The target is a bacteriocin immunity protein from Weissella ceti, or possibly one domain of it. Proteins of this kind protect bacteria from their own antimicrobial peptides.

Target sequence: MKTEDVLTLIQESALGLDTKQYPNLAQIFITFYAEKDKNIQGALARLNYALGQYQWDNQFKGPDFISKIRLSIKQVQNVRHGVGMSAAMLPIWFGH

Starting antibody Fv: VH: EVQLVESGGGLVQPGGSLRLSCATSGFKFKEYNMSWVRQPPGKALEWLGFIIPKSPFETTEYSASVKGRFSISRDNSQSILYLQMNTLRAEDSATYYCARIDDVTFDDAYWGQGTSVTVSS VL: DIVMTQSPSSLAVSAGEKVTMSCKSSQSLYNSKSGKNLLAWYQQKPGQSPKLLIYWASTRYSGVPDRFTGSGSGTDFTLTINGVQAEDLAVYYCKQDFSAWTFGGGTKLELK

Predicted starting complex, target first:
């Protein structure tokens, strides 16, 4: 899966989102779009982390696209790094 | 009646690999989150990870202690949950339980009886 | 990871007595979205698999006798057994559901 395919999935998911029902997901997407043009791979990693935190907060309930986006980001970043997501991304998130 | 039966445990050398199975019956397996938990002899419970049954793909989460060495998968057609364990160490010796996660509580509510894994030279 | 600390590690009581045991987390388990403290208690009798007793800190799981009471919030939680019975001989574990699940070290209940 290519980075542009992941961006298309994110766009379709964000456009279909009921923001009254899911205001926290809406904010997560807003943050992603504010960051993506500066550093797309960093923005994807932070999106993956934020969606993961959303899933823990909601006991992994919510729209099906969350898991689809997270898996798609892992596939793109595993190809780029040869291994799974590194622990270094977690410290960046907790340091915000 | 909900039933979970673990199998595939045994003696394995350090650095080896082992795959555990959890045969399930009495519920719609593909609709439930499933979990693996272990317990070393005489010690506390340790959660290893879970698998979420979202269609068309599955999401897994792992504890830090096993991430990168263990992987969880499922066969929805046979109603079997798997735990693949690689690069086994002496500290991986334990009874391994599979469990069904309750949809409301998000807790392991139905447990198998466990299968024993011993990692020893 | 969230560290869960249980105390005491063991205790012995006579049947009919009231027992309390403590579980403390390294961070708050309160989820503002659900309004729940994401803490569970498990019972493991000798030679048996664990059983879920309490979820959301204070709600009994189905079939759990009302002598088991969970309480607490934030970082400090208590399991109370009011009128201990012989069948309550077990190790009791707390577990947090707030993030990657972690169990406490357990409290072993013995009868005198």
């Amino acid at each position: 899966m290519k980075t542009e395919d992941v961006l298309t999935l994110i766009q379709e998911s964000a456009l279909g989102l009921d923001t009254k029902q899911y205001p926290n997901l809406a904010q997560i997407f807003i943050t992603f779009y504010a960051e993506k043009d500066k550093n797309i791979q960093g923005a994807l990693a932070r999106l993956n982390y934020a969606l993961g935190q959303y899933q823990w907060d909601n006991q992994f309930k919510g729209p099906d696209f969350i898991s689809k986006i997270r898996l798609s980001i892992k596939q793109v970043q595993n190809v780029r790094h040869g291994v799974g997501m590194s622990a270094a991304m977690l410290p960046i998130w907790f340091g915000h | 009646e909900v039933q979970l039966v673990e199998s595939g445990g045994g003696l394995v050398q350090p650095g080896g690999s082992l795959r555990l199975s959890c045969a399930t019956s009495g519920f719609k397996f593909k609709e439930y989150n499933m979990s693996w938990v272990r317990q070393p002899p005489g010690k506390a419970l340790e959660w290893l990870g879970f698998i979420i049954p979202k269609s068309p793909f599955e999401t897994t989460e792992y504890s830090a202690s096993v991430k990168g060495r263990f992987s969880i998968s499922r066969d929805n057609s046979q109603s079997i949950l798997y735990l693949q364990m690689n690069t086994l160490r002496a500290e991986d010796s334990a009874t391994y339980y599979c469990a069904r996660i309750d949809d409301v509580t998000f807790d392991d509510a139905y447990w198998g009886q466990g299968t024993s894994v011993t990692v020893s030279s | 990871d969230i560290v869960m600390t249980q105390s005491p590690s063991s205790l012995a009581v006579s049947a009919g007595e009231k027992v309390t045991m403590s579980c403390k987390s390294s961070q708050s388990l309160y989820n503002s979205k659900s309004g729940k403290n994401l803490l569970a208690w498990y019972q493991q009798k000798p030679g048996q698999s664990p059983k879920l007793l309490i979820y959301w800190a204070s709600t009994r799981y189905s079939g759990v006798p009302d002598r088991f009471t969970g309480s607490g919030s934030g970082t400090d939680f208590t399991l109370t057994i009011n009128g201990v019975q012989a069948e309550d001989l077990a190790v009791y574990y707390c577990k947090q559901d707030f993030s990657a699940w972690t169990f406490g070290g357990g409290t072993k209940l013995e009868l005198k």

The site spans helical residues, including W56, D57, D64, S67, K68, R70 and L71, and a loop bearing Q59, F60 and K61. Target residues have no prefix; H: and L: mark the binder's heavy and light chains, each numbered sequentially rather than by an antibody convention. All structures and binding outcomes here are computed, and none comes from measurement.

In the starting model, H:F50, H:I52, H:F106 and L:W101 gather around the aromatic pair W56 and F60, while H:F57 lies against S67, K68 and L71. Salt bridges join H:K54 to D64, H:E61 to R70 and L:K33 to D57. Each variant is built on, and compared with, the best design so far, called the working design.

## Variant 1: H:F106 and L:F98

H:F106->Y with L:F98->W is predicted to be severely damaging. H:F106, in CDR-H3, rests against W56, Q59 and F60, whereas L:F98, in CDR-L3, only grazes W56. The variant yields no reliable pose, so its contacts are unknown. Both side chains grow and gain a polar group, and either might fit poorly beside W56.

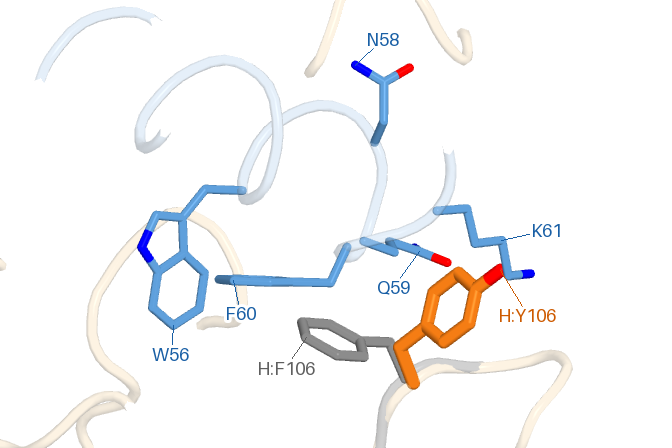
H:F106->Y is overlaid on the earlier pose near W56, Q59 and F60, with the old side chain gray, the new one orange and target residues blue. Dashes in these pictures mark polar contacts in a single prediction; the discussion ignores those that don't recur across predictions.

## Variant 2: L:S99

L:S99->P scores far below the working design. The serine makes only glancing contact with W56, and the proline variant cannot be placed with confidence. So marginal a contact does not explain the loss. Proline restricts the backbone and removes its amide hydrogen, which may distort CDR-L3.

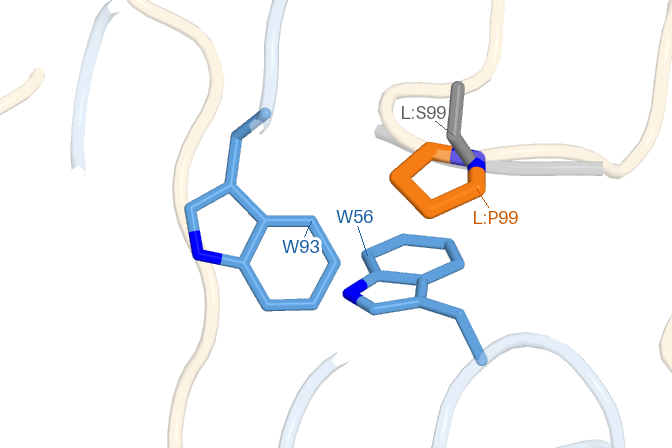
L:S99->P is shown with target residues W56 and W93.

## Variant 3: H:F50

H:F50->V is predicted to be neutral. The phenylalanine in CDR-H2 packs against W56 and F60, while the smaller valine just brushes W56. The pose shifts: H:W47 meets W56, H:T59 meets F60, and L:F98 makes a backbone hydrogen bond to Q53. Meanwhile, the hydrogen bonds from H:D103 to K61 and from L:N31 to D57 disappear. Gains and losses seem to cancel, and H:F50 stays.

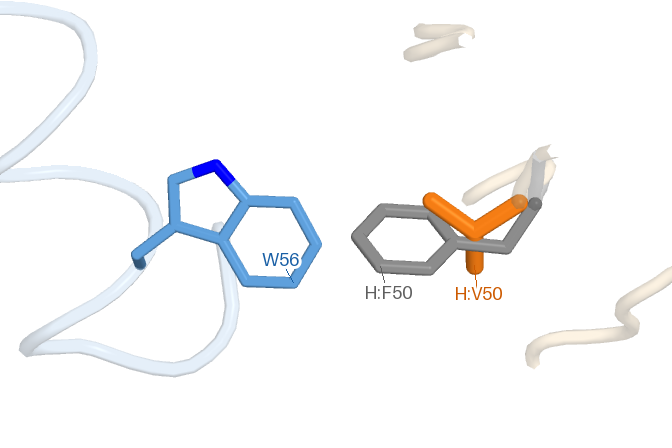
H:F50->V is shown beside W56, with the old binder overlaid on the new pose.

## Variant 4: H:F106 and L:F98

Pairing H:F106->Y with L:F98->Y is predicted to be strongly deleterious. Again there is no dependable pose to compare with the original packing around W56, Q59 and F60. Each ring gains only a hydroxyl, but that can be costly if it is buried without a partner. H:Y106 is common to this variant and variant 1, making it a suspect, though neither tests it alone.

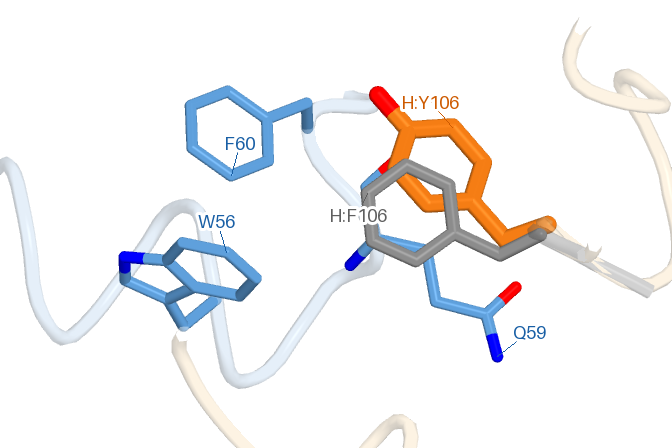
H:F106->Y is superimposed on the earlier pose, next to W56, Q59 and F60.

## Variant 5: H:S55 and L:F98

H:S55->D with L:F98->Y is predicted to be tolerated, scoring about level with the working design. Before and after, H:55 in CDR-H2 sits at the fringe of D64 and L:98 at the fringe of W56. H:T59 gains packing against F60. Neither replacement is kept, but the acceptance of L:Y98 here suggests that H:Y106 is the problem in variant 4.

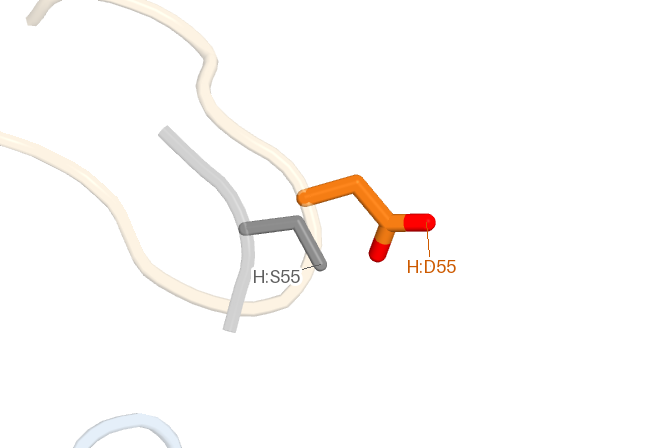
H:S55->D is shown with no target residue near enough to be drawn.

## Variant 6: H:S55 and H:F57

The combination of H:S55->R and H:F57->S scores below the working design. H:S55 hardly reaches D64, but H:F57 covers S67, K68 and L71, and serine is too small to offer the same surface. Lost packing is a plausible cause, although without a trustworthy pose the arginine's part remains unknown.

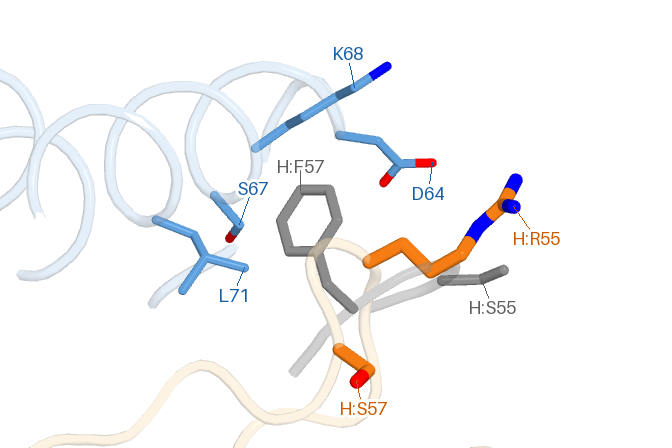
H:F57->S and H:S55->R are overlaid on the earlier pose near D64, S67, K68 and L71.

## Variant 7: H:F106

On its own, H:F106->L is predicted to be highly damaging. The model no longer settles on a pose. Leucine is hydrophobic but lacks the broad, flat ring that lies against W56, Q59 and F60, so this position appears to need the shape of phenylalanine as well as its nonpolar character.

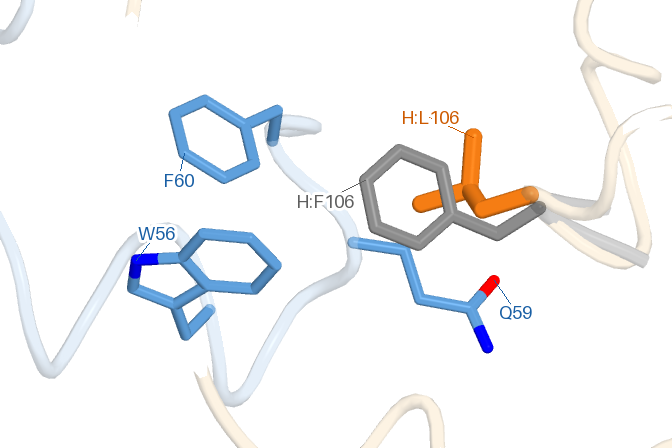
H:F106->L is placed on the earlier pose beside W56, Q59 and F60.

## Variant 8: H:I52 and L:N31

H:I52->Y with L:N31->S scores far below the working design. Originally, H:I52 in CDR-H2 packs against F60, and L:N31 in CDR-L1 hydrogen-bonds to the D57 backbone. The variant has no convincing pose. Tyrosine may crowd F60, or serine may be too short to keep the bond; the two effects cannot be separated.

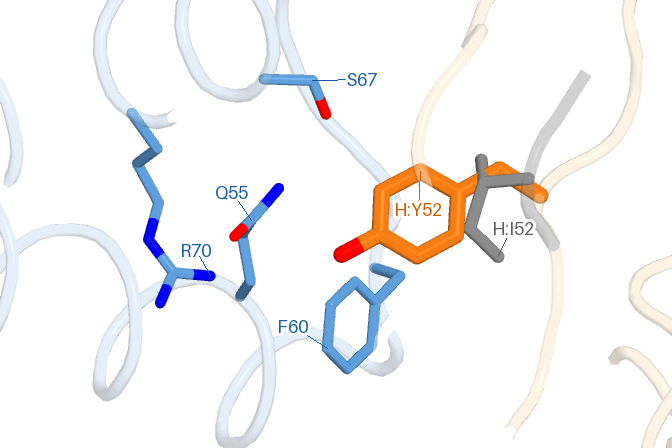
H:I52->Y is shown with Q55, F60, S67 and R70.

## Variant 9: L:L38

The predicted effect of L:L38->N is neutral. The CDR-L1 leucine only skims Q59, and asparagine makes no persistent contact with the target. Little seems to depend on this peripheral contact, and the working design is unchanged.

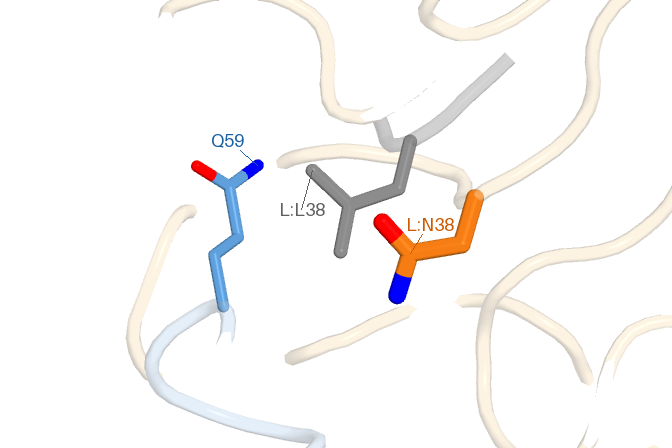
L:L38->N is shown near Q59.

## Variant 10: H:F57 and L:A100

H:F57->K together with L:A100->G is predicted to be very deleterious. The replacements remove the ring that covers S67, K68 and L71 and a CDR-L3 methyl group at the edge of W56, and no reliable pose results. Lysine could be repelled by K68, while glycine could loosen CDR-L3. Either or both may be responsible.

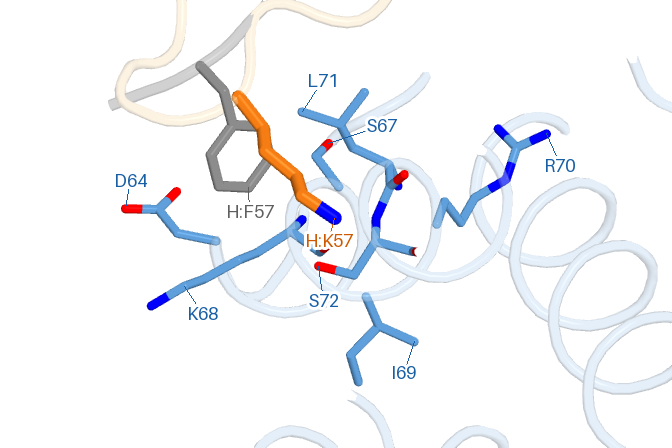
H:F57->K is overlaid on the earlier pose beside target residues including D64, S67, K68 and L71.

## Variant 11: H:I52 and L:K33

H:I52->L with L:K33->T is predicted to be advantageous, and this variant becomes the working design. Leucine packs against F60 as isoleucine does. In CDR-L1, threonine gives up the lysine's packing and salt bridge with D57, only lightly touching D57 and N58.

The contacts do not account for the gain. Leucine's different branching may suit F60, and an exposed salt bridge often contributes little because water competes for both charges. Neither replacement can be credited alone.

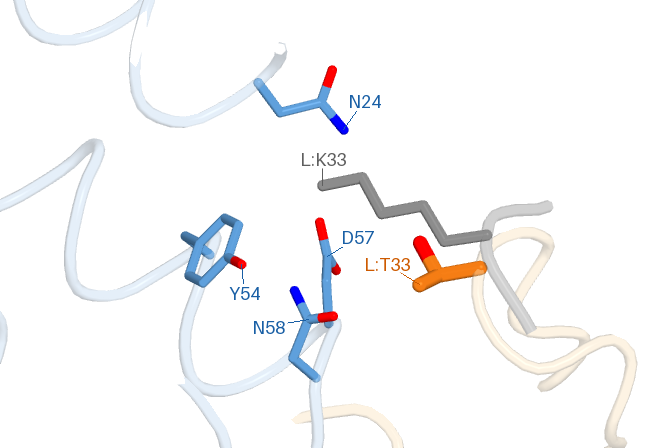
L:K33->T is shown with N24, Y54, D57 and N58.

## Variant 12: H:P56 and L:T33

H:P56->V with L:T33->G scores below the new working design. Valine packs against D64 just as the CDR-H2 proline does, glycine loses the faint contacts with D57 and N58, and H:F57 gains packing against S67. These small changes give no clear explanation. Both replacements allow the backbone more freedom, which might make the loops costlier to order.

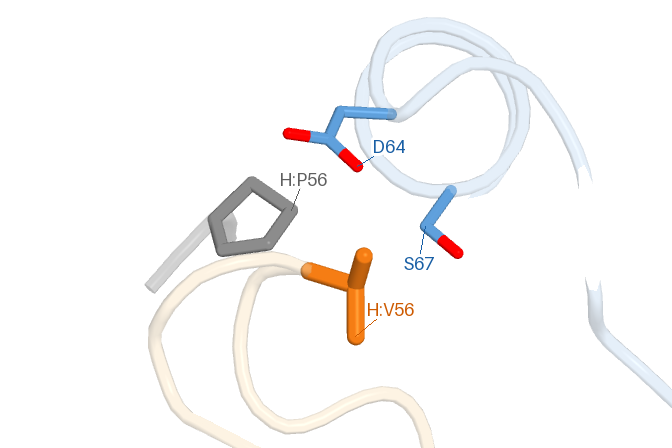
H:P56->V is shown beside D64 and S67.

## Variant 13: H:F57 and L:S99

H:F57->Y with L:S99->R is predicted to be beneficial, and both are carried forward. In the working design, H:F57 now packs only against K68; tyrosine extends across S67, K68 and L71, and H:T59 also packs against S67. Where L:S99 merely grazes W56, arginine lies against it, hydrogen-bonds to Q53 and forms a salt bridge with D57.

Arginine suits this patch because its long chain and flat, charged tip can meet aromatic, polar and acidic neighbors together. Both replacements add contacts, so the gain cannot be assigned to just one.

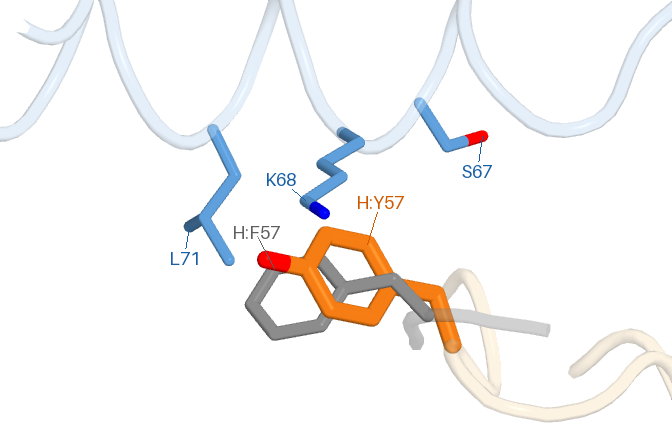
H:F57->Y is shown with S67, K68 and L71.

## Variant 14: H:F106 and L:D97

H:F106->L with L:D97->N scores far below the working design. Leucine keeps contact with Q59 but loses W56 and F60, while L:97 in CDR-L3 stays at the margin of W56. The H:D103 backbone hydrogen bond to K61 and the packing of H:T59 against S67 also go. Together with variant 7, this points to the missing ring as the likely main cause.

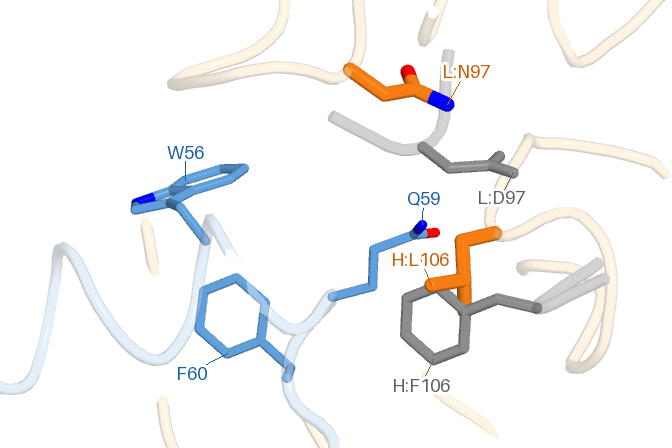
H:F106->L and L:D97->N are shown with W56, Q59 and F60.

## Variant 15: H:P56

The single replacement H:P56->Q scores above the working design and is retained. At this stage proline has no stable target contact, whereas glutamine hydrogen-bonds to the F60 backbone and to S67. H:Y57 gains packing against D64 and H:T59 against L71, although the salt bridge between H:K54 and D64 is lost. Glutamine's reach and its amide, both absent from the valine of variant 12, probably make up for that loss and for any added flexibility.

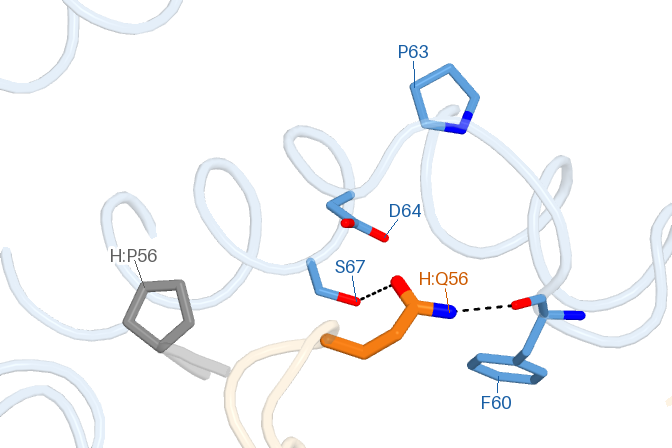
H:P56->Q is shown with F60, P63, D64 and S67, the old binder overlaid on the new pose.

## The resulting design

Variant 15 is the best overall, carrying H:I52->L, H:P56->Q, H:F57->Y, L:K33->T and L:S99->R. It is predicted to bind far better than the starting design, and its interface is modelled with confidence.

Final sequence: VH: EVQLVESGGGLVQPGGSLRLSCATSGFKFKEYNMSWVRQPPGKALEWLGFILPKSQYETTEYSASVKGRFSISRDNSQSILYLQMNTLRAEDSATYYCARIDDVTFDDAYWGQGTSVTVSS VL: DIVMTQSPSSLAVSAGEKVTMSCKSSQSLYNSTSGKNLLAWYQQKPGQSPKLLIYWASTRYSGVPDRFTGSGSGTDFTLTINGVQAEDLAVYYCKQDFRAWTFGGGTKLELK

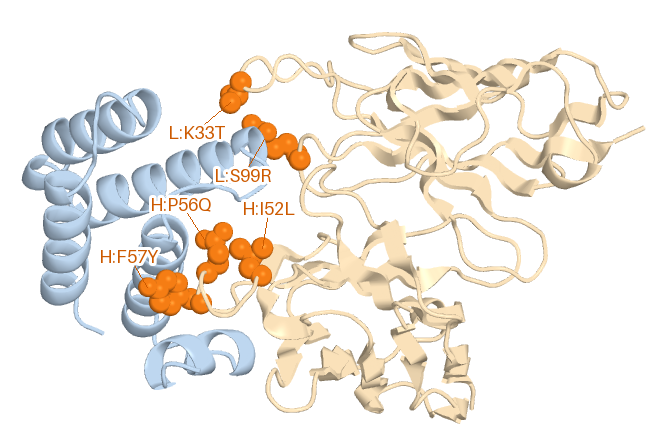
The final complex has the target in pale blue, the binder in pale orange and the side chains that differ from the start as orange spheres.

The predictions favor close nonpolar packing around W56 and F60, with phenylalanine at H:106, leucine at H:52 and support from H:F50 and L:W101. Along the helix bearing S67, K68 and L71, they favor an aromatic ring at H:57. They also favor long polar side chains that meet several partners: glutamine at H:56 for S67 and the F60 backbone, and arginine at L:99 for Q53, W56 and D57. The support for H:L52, H:Y57, L:T33 and L:R99 comes only from paired replacements.

The best model preserves the polar links from H:T59 to S67, H:E61 to R70, H:D103 to K61 and L:N31 to D57, but does without the salt bridges of L:K33 and H:K54. The predictions argue most clearly against leucine at H:106 and proline at L:99. With less certainty, they also disfavor tyrosine at H:106 or H:52, serine or lysine at H:57, and new glycines in the light-chain loops.